The target was an HNH endonuclease.

Target sequence: MELPVNYNDTPFSERRAVREEYARIQEGKCSHCGAQLDGAPTAEILSKRINTRLFPENFFKWPVHLHHDHDTGMTIGAVHSTCNAVLWQYHGE

Starting minibinder sequence: SSELVQALSAEMEAEMPGVDPADIANPFLDFLHEIRKLQRRRGPMSDADIRREFRAFMRRQRPNLQ

Predicted structure:
Amino acid sequence: MELPVNYNDTPFSERRAVREEYARIQEGKCSHCGAQLDGAPTAEILSKRINTRLFPENFFKWPVHLHHDHDTGMTIGAVHSTCNAVLWQYHGE
Amino acid sequence: SSELVQALSAEMEAEMPGVDPADIANPFLDFLHEIRKLQRRRGPMSDADIRREFRAFMRRQRPNLQ
């Protein structure tokens, strides 16, 4: 599978496979904080305050998200849901 | 508002049955990103304006749901 892809041009049925391929390439580590995707983010990330009212309730239900550039649509990597929220809330990513 | 965010998120989920939930959260962030950009350019938006933009956003998602 060739990466990156444009998220907005990727059928929803294919997005899980893209997310899993990034996780494989990343050796199971979050592309943002570097901690294991199947565990908690780093203490630095966990210390950041998240205004949960900015996010849908189901946002954190699934722990691993496919991070992408919201302007271009190009995929960046697999990240923790918390890391995705931090990227968006603090950096607009 | 928080109430509007939750209502639109529920509507998006309802329009995407069978989609992996991890893949619903990110399109919603894309929508919020578009709203933030419009608010920076045009100022505050009414709930009606935001709902209109949401419907336009969902129309653009429809080809990927096939």

All structures and binding effects described here were inferred by computation, not observed in experiments.

## Mutant 1: Q6→N

Q6, in helix 1 of the binder, hydrogen-bonded to the target backbone at F55 and E57 and rested against P56. Against the template (the best design so far, here the starting one), Q6→N tied on predicted affinity. The shorter amide no longer bonded to F55 but kept the bond to the E57 backbone, which may have been enough. The substitution was not retained.

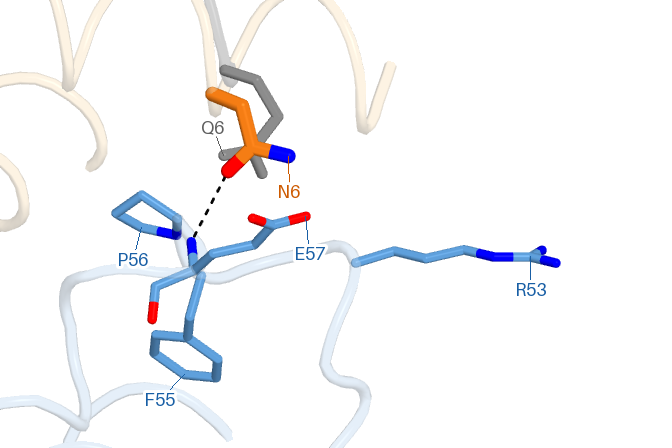
Q6→N beside target R53, F55, P56 and E57, with the old side chain gray, the new one orange and target residues blue. The close-ups each come from a single predicted structure, whose polar contacts are dashed; the text counts only contacts that most of the models share.

## Mutant 2: E15→Q

Binder E15, also in helix 1, had no steady contact with the target. E15→Q amounted to a neutral substitution for modelled binding. Glutamine found no partner either, so the charge removed was probably too far from the interface to matter. The template stayed as it was.

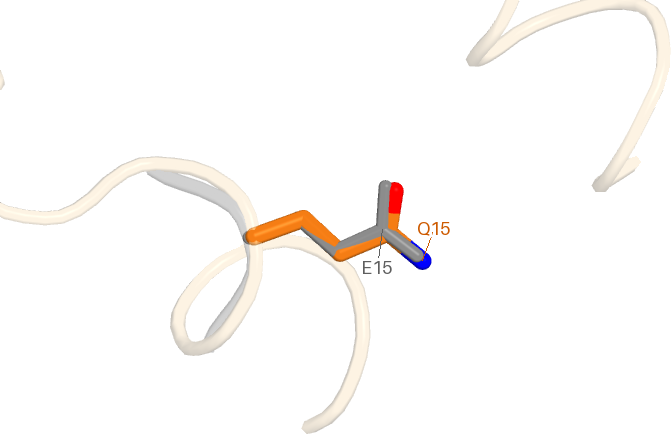
E15→Q, with no target residue near enough to be drawn.

## Mutant 3: E13→G

E13 in binder helix 1 formed a hydrogen bond with target N58. The computed verdict on E13→G was that binding held steady. Glycine lost that bond, while binder H33 gained a contact with target W88. The bond was perhaps worth little, as is common where water competes for polar groups. The template kept E13.

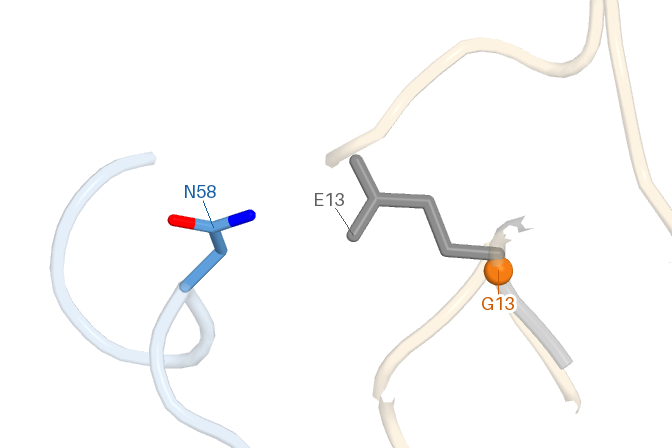
E13→G beside target N58.

## Mutant 4: V5→E

V5 in binder helix 1 only grazed the target stretch of R53, L54, F55 and P56. Relative to the template, V5→E was predicted to make a poorer binder. The mutant could not be placed reliably on the target, so its contacts were unknown. A carboxylate may have been ill suited to this largely nonpolar patch, and valine stayed.

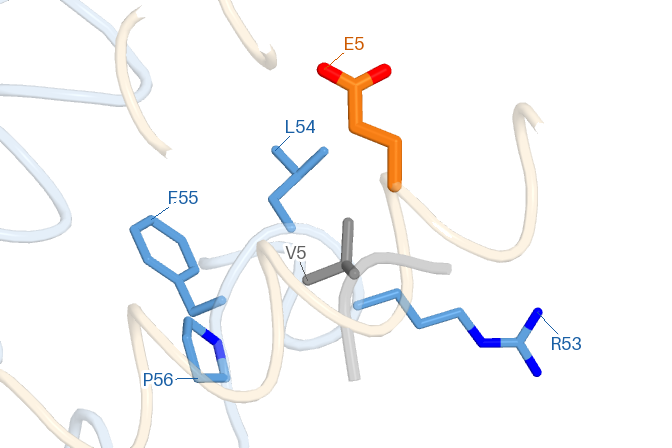
V5→E, laid onto the template's pose, near target R53, L54, F55 and P56.

## Mutant 5: A22→L and P27→A

In binder helix 2, A22 lay against target W62, and P27 against target Y7 and F12. The mutant combining A22→L and P27→A beat the template on predicted affinity.

L22 reached target R19, V64 and H65 as well as W62, whereas A27 retained only F12. Binder N64 gained contact with target T10, and binder N26 drew away from target Y7 and H68. Leucine may have buried more surface, or removing proline may have eased the helix, but the pair could not separate these effects. Both substitutions entered the template.

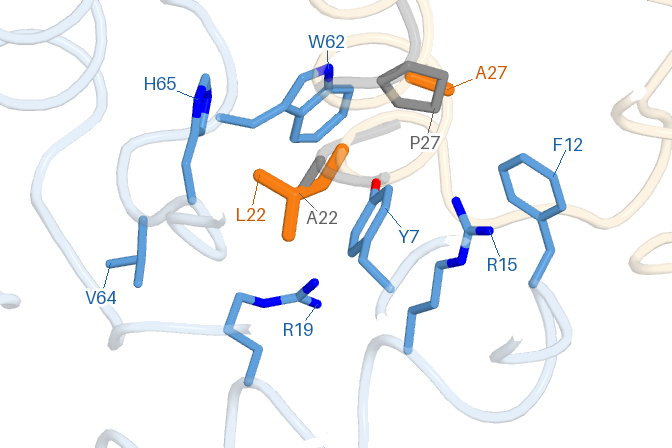
A22→L and P27→A among target Y7, F12, R15, R19, W62, V64 and H65.

## Mutant 6: V19→E and A27→M

Binder V19, in a loop, and A27, in helix 2, both touched target F12. Together, V19→E and A27→M were a downgrade to computed binding. M27 still met F12, but E19 had no lasting contact, and binder L22 lost target V64. Removing nonpolar cover from the F12 ring was one plausible cause and crowding by methionine another. Neither substitution was carried forward.

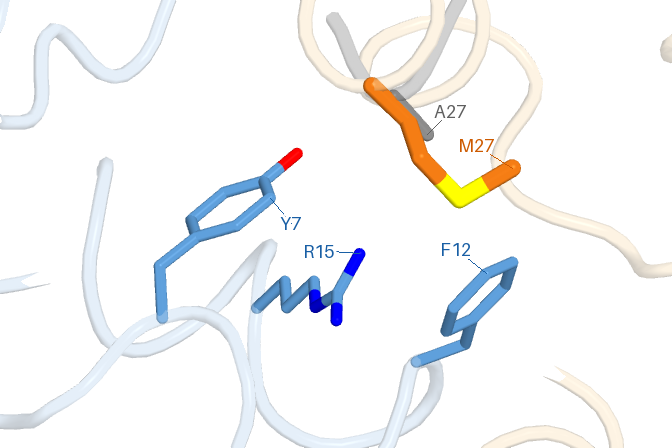
A27→M beside target Y7, F12 and R15.

## Mutant 7: Q6→N and N26→D

Binder Q6 bonded to the target backbone at F55 and E57. In helix 2, N26 hydrogen-bonded to target H65 and the backbone of L66. For Q6→N with N26→D, the verdict was greatly improved predicted binding.

N6 kept the E57 backbone bond. D26 kept the L66 bond and formed new ones to target Y7 and N84, while the backbone of binder A27 also bonded to Y7. Carboxylates are strong hydrogen-bond acceptors, which probably suited this cluster of donors. Since Q6→N alone had been neutral, D26 was the likelier source of the gain, although that earlier test had used a different template. Both substitutions were adopted.

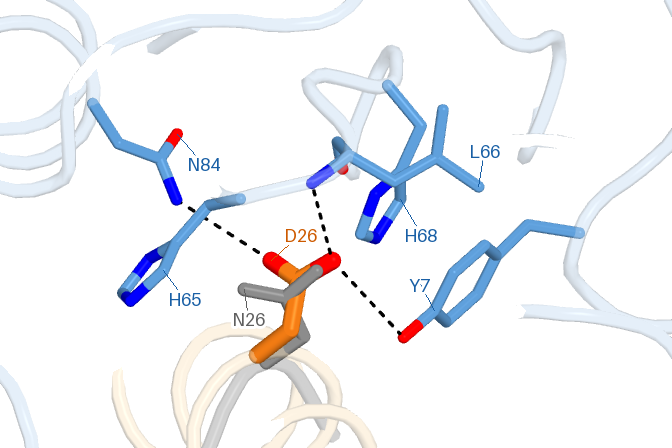
N26→D among target Y7, H65, L66, H68 and N84.

## Mutant 8: F28→V

F28 in binder helix 2 leaned on target P56. F28→V was predicted to give a far poorer binder than the template. Valine made no steady target contact, and helix 1 suffered too: binder V5, N6 and S9 lost interactions with target F55, E57 and P56, respectively. Aromatic rings sit well against proline, and this one probably also supported the neighboring helix. F28 was retained.

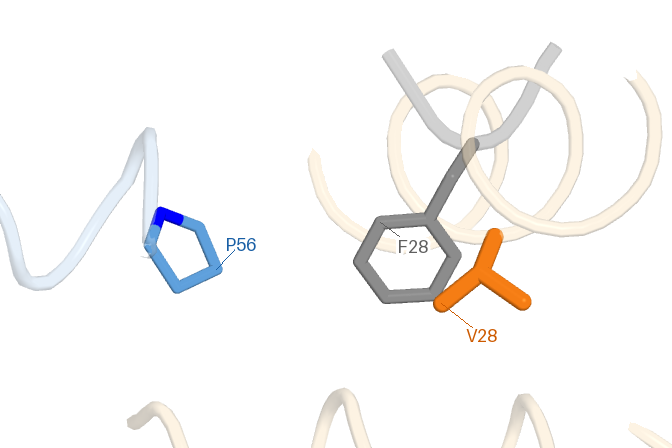
F28→V beside target P56.

## Mutant 9: D23→Q

D23 in binder helix 2 formed a salt bridge with target R19. The D23→Q mutant lost heavily to the template on modelled affinity. Glutamine touched target R15 but could not replace the ion pair, and binder D26 lost its hydrogen bonds to target Y7 and N84. A short acidic side chain seemed both to complement the target's arginines and to help seat the next helical turn. The template was unchanged.

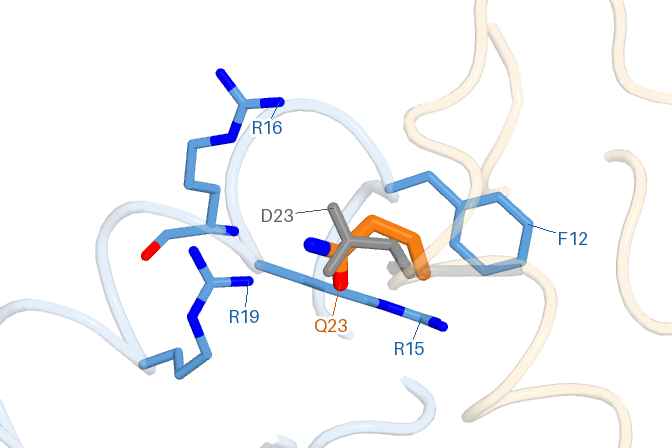
D23→Q near target F12, R15, R16 and R19.

## Mutant 10: N6→M

Binder N6 hydrogen-bonded to the backbone of target E57. N6→M represented a large downgrade to expected binding. Methionine found no stable partner, binder V5 lost target F55 and P56, and binder D26 lost its bond to target Y7. Both glutamine and asparagine had offered an amide to the target backbone, and the lack of such a group probably loosened helix 1. N6 stayed.

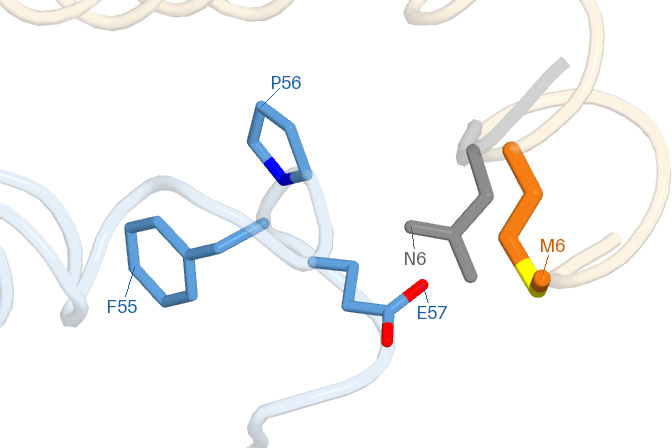
N6→M beside target F55, P56 and E57.

## Mutant 11: D26→V

Binder D26 hydrogen-bonded to target Y7, N84 and the L66 backbone. The computed verdict on D26→V was sharply worsened binding. Valine touched target Y7 and H65 but made none of those bonds, and binder A27 also parted from Y7. Asparagine and aspartate could both accept hydrogen bonds here, whereas valine probably covered polar groups without satisfying them. The mutant was set aside.

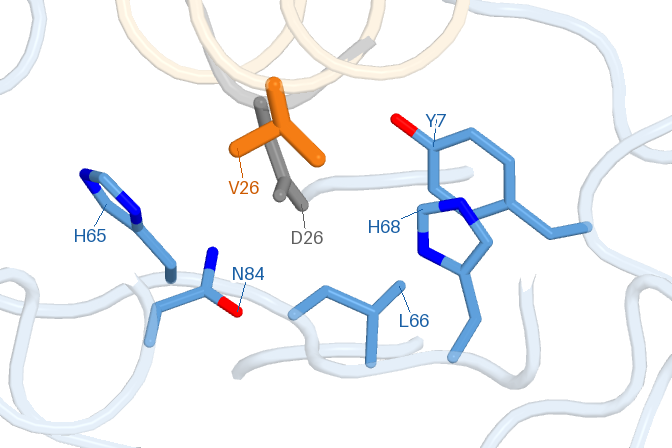
D26→V among target Y7, H65, L66, H68 and N84.

## Mutant 12: V5→I

In the current template, binder V5 sat against target F55 and P56. V5→I was predicted to make a better binder. Isoleucine contacted target L54 and P56, although binder S2 lost touch with target R53. The extra carbon probably improved the fit to the nonpolar patch where glutamate had fared poorly. I5 joined the template.

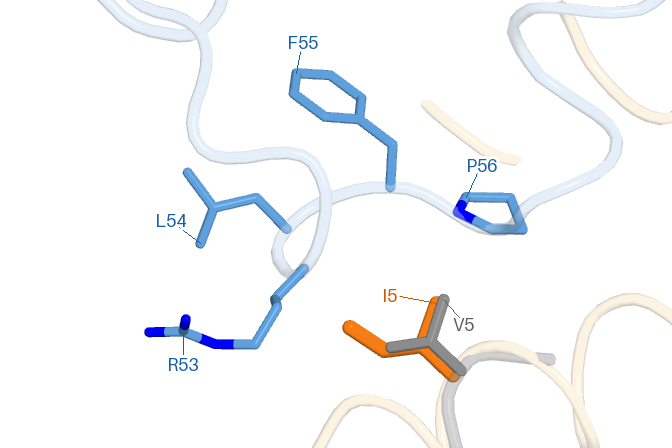
V5→I beside target R53, L54, F55 and P56.

## Mutant 13: I5→M

Binder I5 touched target L54 and P56. The I5→M mutant drew level with the template on computed affinity. Methionine kept only P56, but contacts appeared elsewhere, including binder M12 with target F12 and binder L32 with target F55. The position seemed to accept larger nonpolar side chains of more than one shape. Isoleucine remained in place.

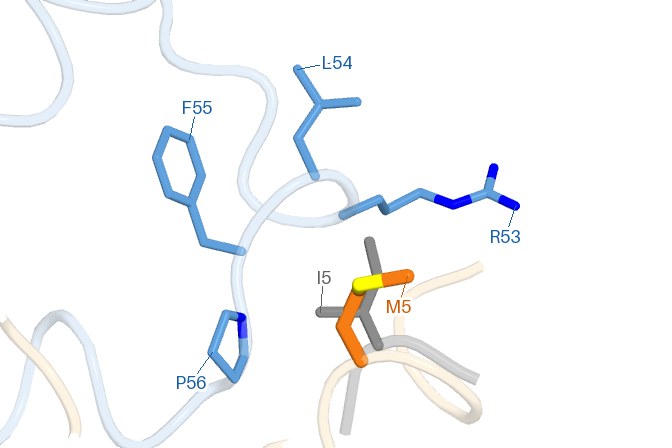
I5→M beside target R53, L54, F55 and P56.

## Mutant 14: Q61→A

Q61 in binder helix 3 made only glancing contact with target F12 and R15. Q61→A was a severe downgrade to predicted binding. Alanine still brushed F12, and binder D26 lost its bond to target Y7, while binder D20 and D23 gained interactions. These shifts did not explain so large a loss. Glutamine may have supported the binder's own structure, and it was kept.

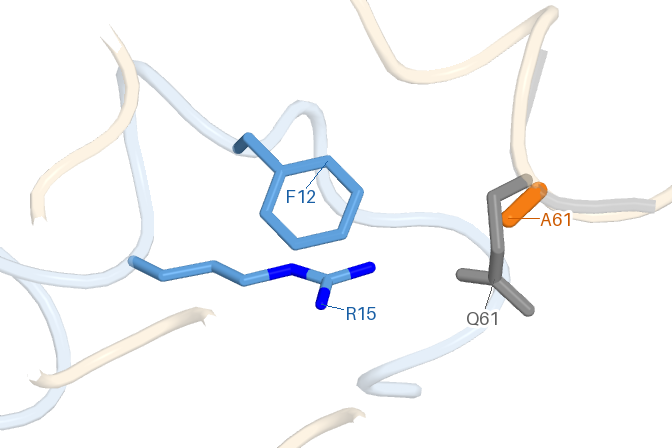
Q61→A near target F12 and R15.

## Mutant 15: L22→A

Binder L22 rested against target R19 and W62. For L22→A, which restored the starting residue, the modelled verdict was improved binding.

Alanine only skimmed the target, but binder D20 gained a salt bridge with target R19 and a contact with R16, and binder D23 met target R15. The hydrogen bonds from binder D26 and A27 to target Y7 were lost. The smaller side chain may have let the acids approach the arginines. This hinted that P27→A had driven the gain in mutant 5, although leucine could have behaved differently in that background. A22 returned to the template.

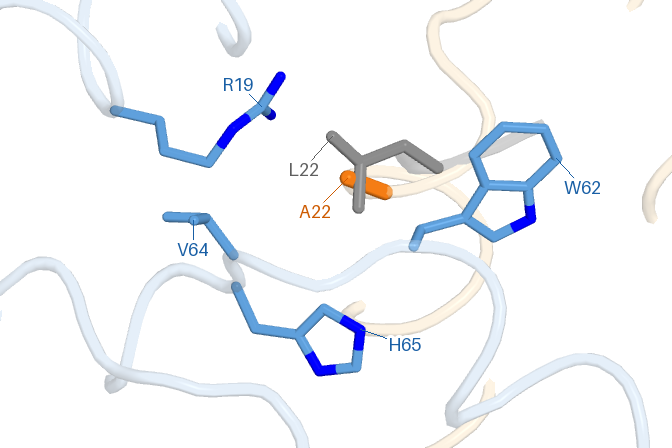
L22→A among target R19, W62, V64 and H65.

## Mutant 16: N6→R

Binder N6 lay against target E57 and bonded to its backbone. N6→R was predicted to leave the binder weaker than the template. Arginine exchanged the backbone bond for a salt bridge with E57, and binder S9 lost its hydrogen bond to target N58. An ion pair between flexible side chains was apparently a poor replacement for an amide holding the backbone, consistent with the methionine result. N6 was kept.

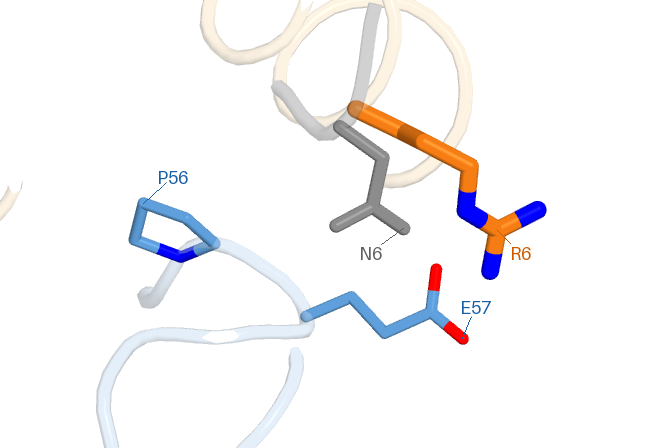
N6→R beside target P56 and E57.

## The final design and the target's preferences

The best design overall was mutant 15, which carried V5→I, Q6→N, N26→D and P27→A and was predicted to bind far better than the starting minibinder.

Final sequence: SSELINALSAEMEAEMPGVDPADIADAFLDFLHEIRKLQRRRGPMSDADIRREFRAFMRRQRPNLQ

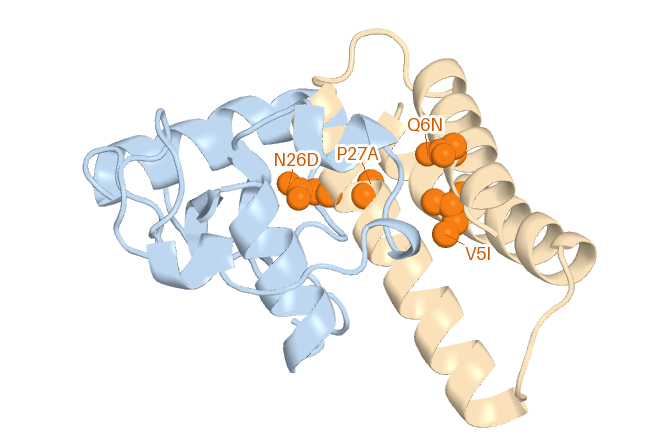
The final complex, with the target pale blue, the binder pale orange and side chains differing from the start as orange spheres.

In this confidently modelled complex, binder helix 2 carried much of the interface. The predictions favored aspartate at 23, paired with target R19, and at 26, bonded to target N84 and the L66 backbone. They also favored an aromatic ring at 28 against target P56 and a small residue at 22, with less direct support for alanine at 27. In helix 1 they preferred isoleucine or methionine at 5 and an amide at 6 that reached the target backbone. In helix 3 they preferred glutamine to alanine at 61, for unclear reasons.

Other parts of the modelled interface were never tested singly. Binder M16, V19, N64 and L65 gathered around target F12, and binder L29, L32, H33 and R36 around target W88. Binder D30 bonded to target H68 and H70, and binder K37 paired with target D71.

The predictions argued against glutamate at binder position 5, losing the backbone bond at 6, neutralizing 23, making 26 nonpolar, shrinking 28 or 61, and combining glutamate at 19 with methionine at 27.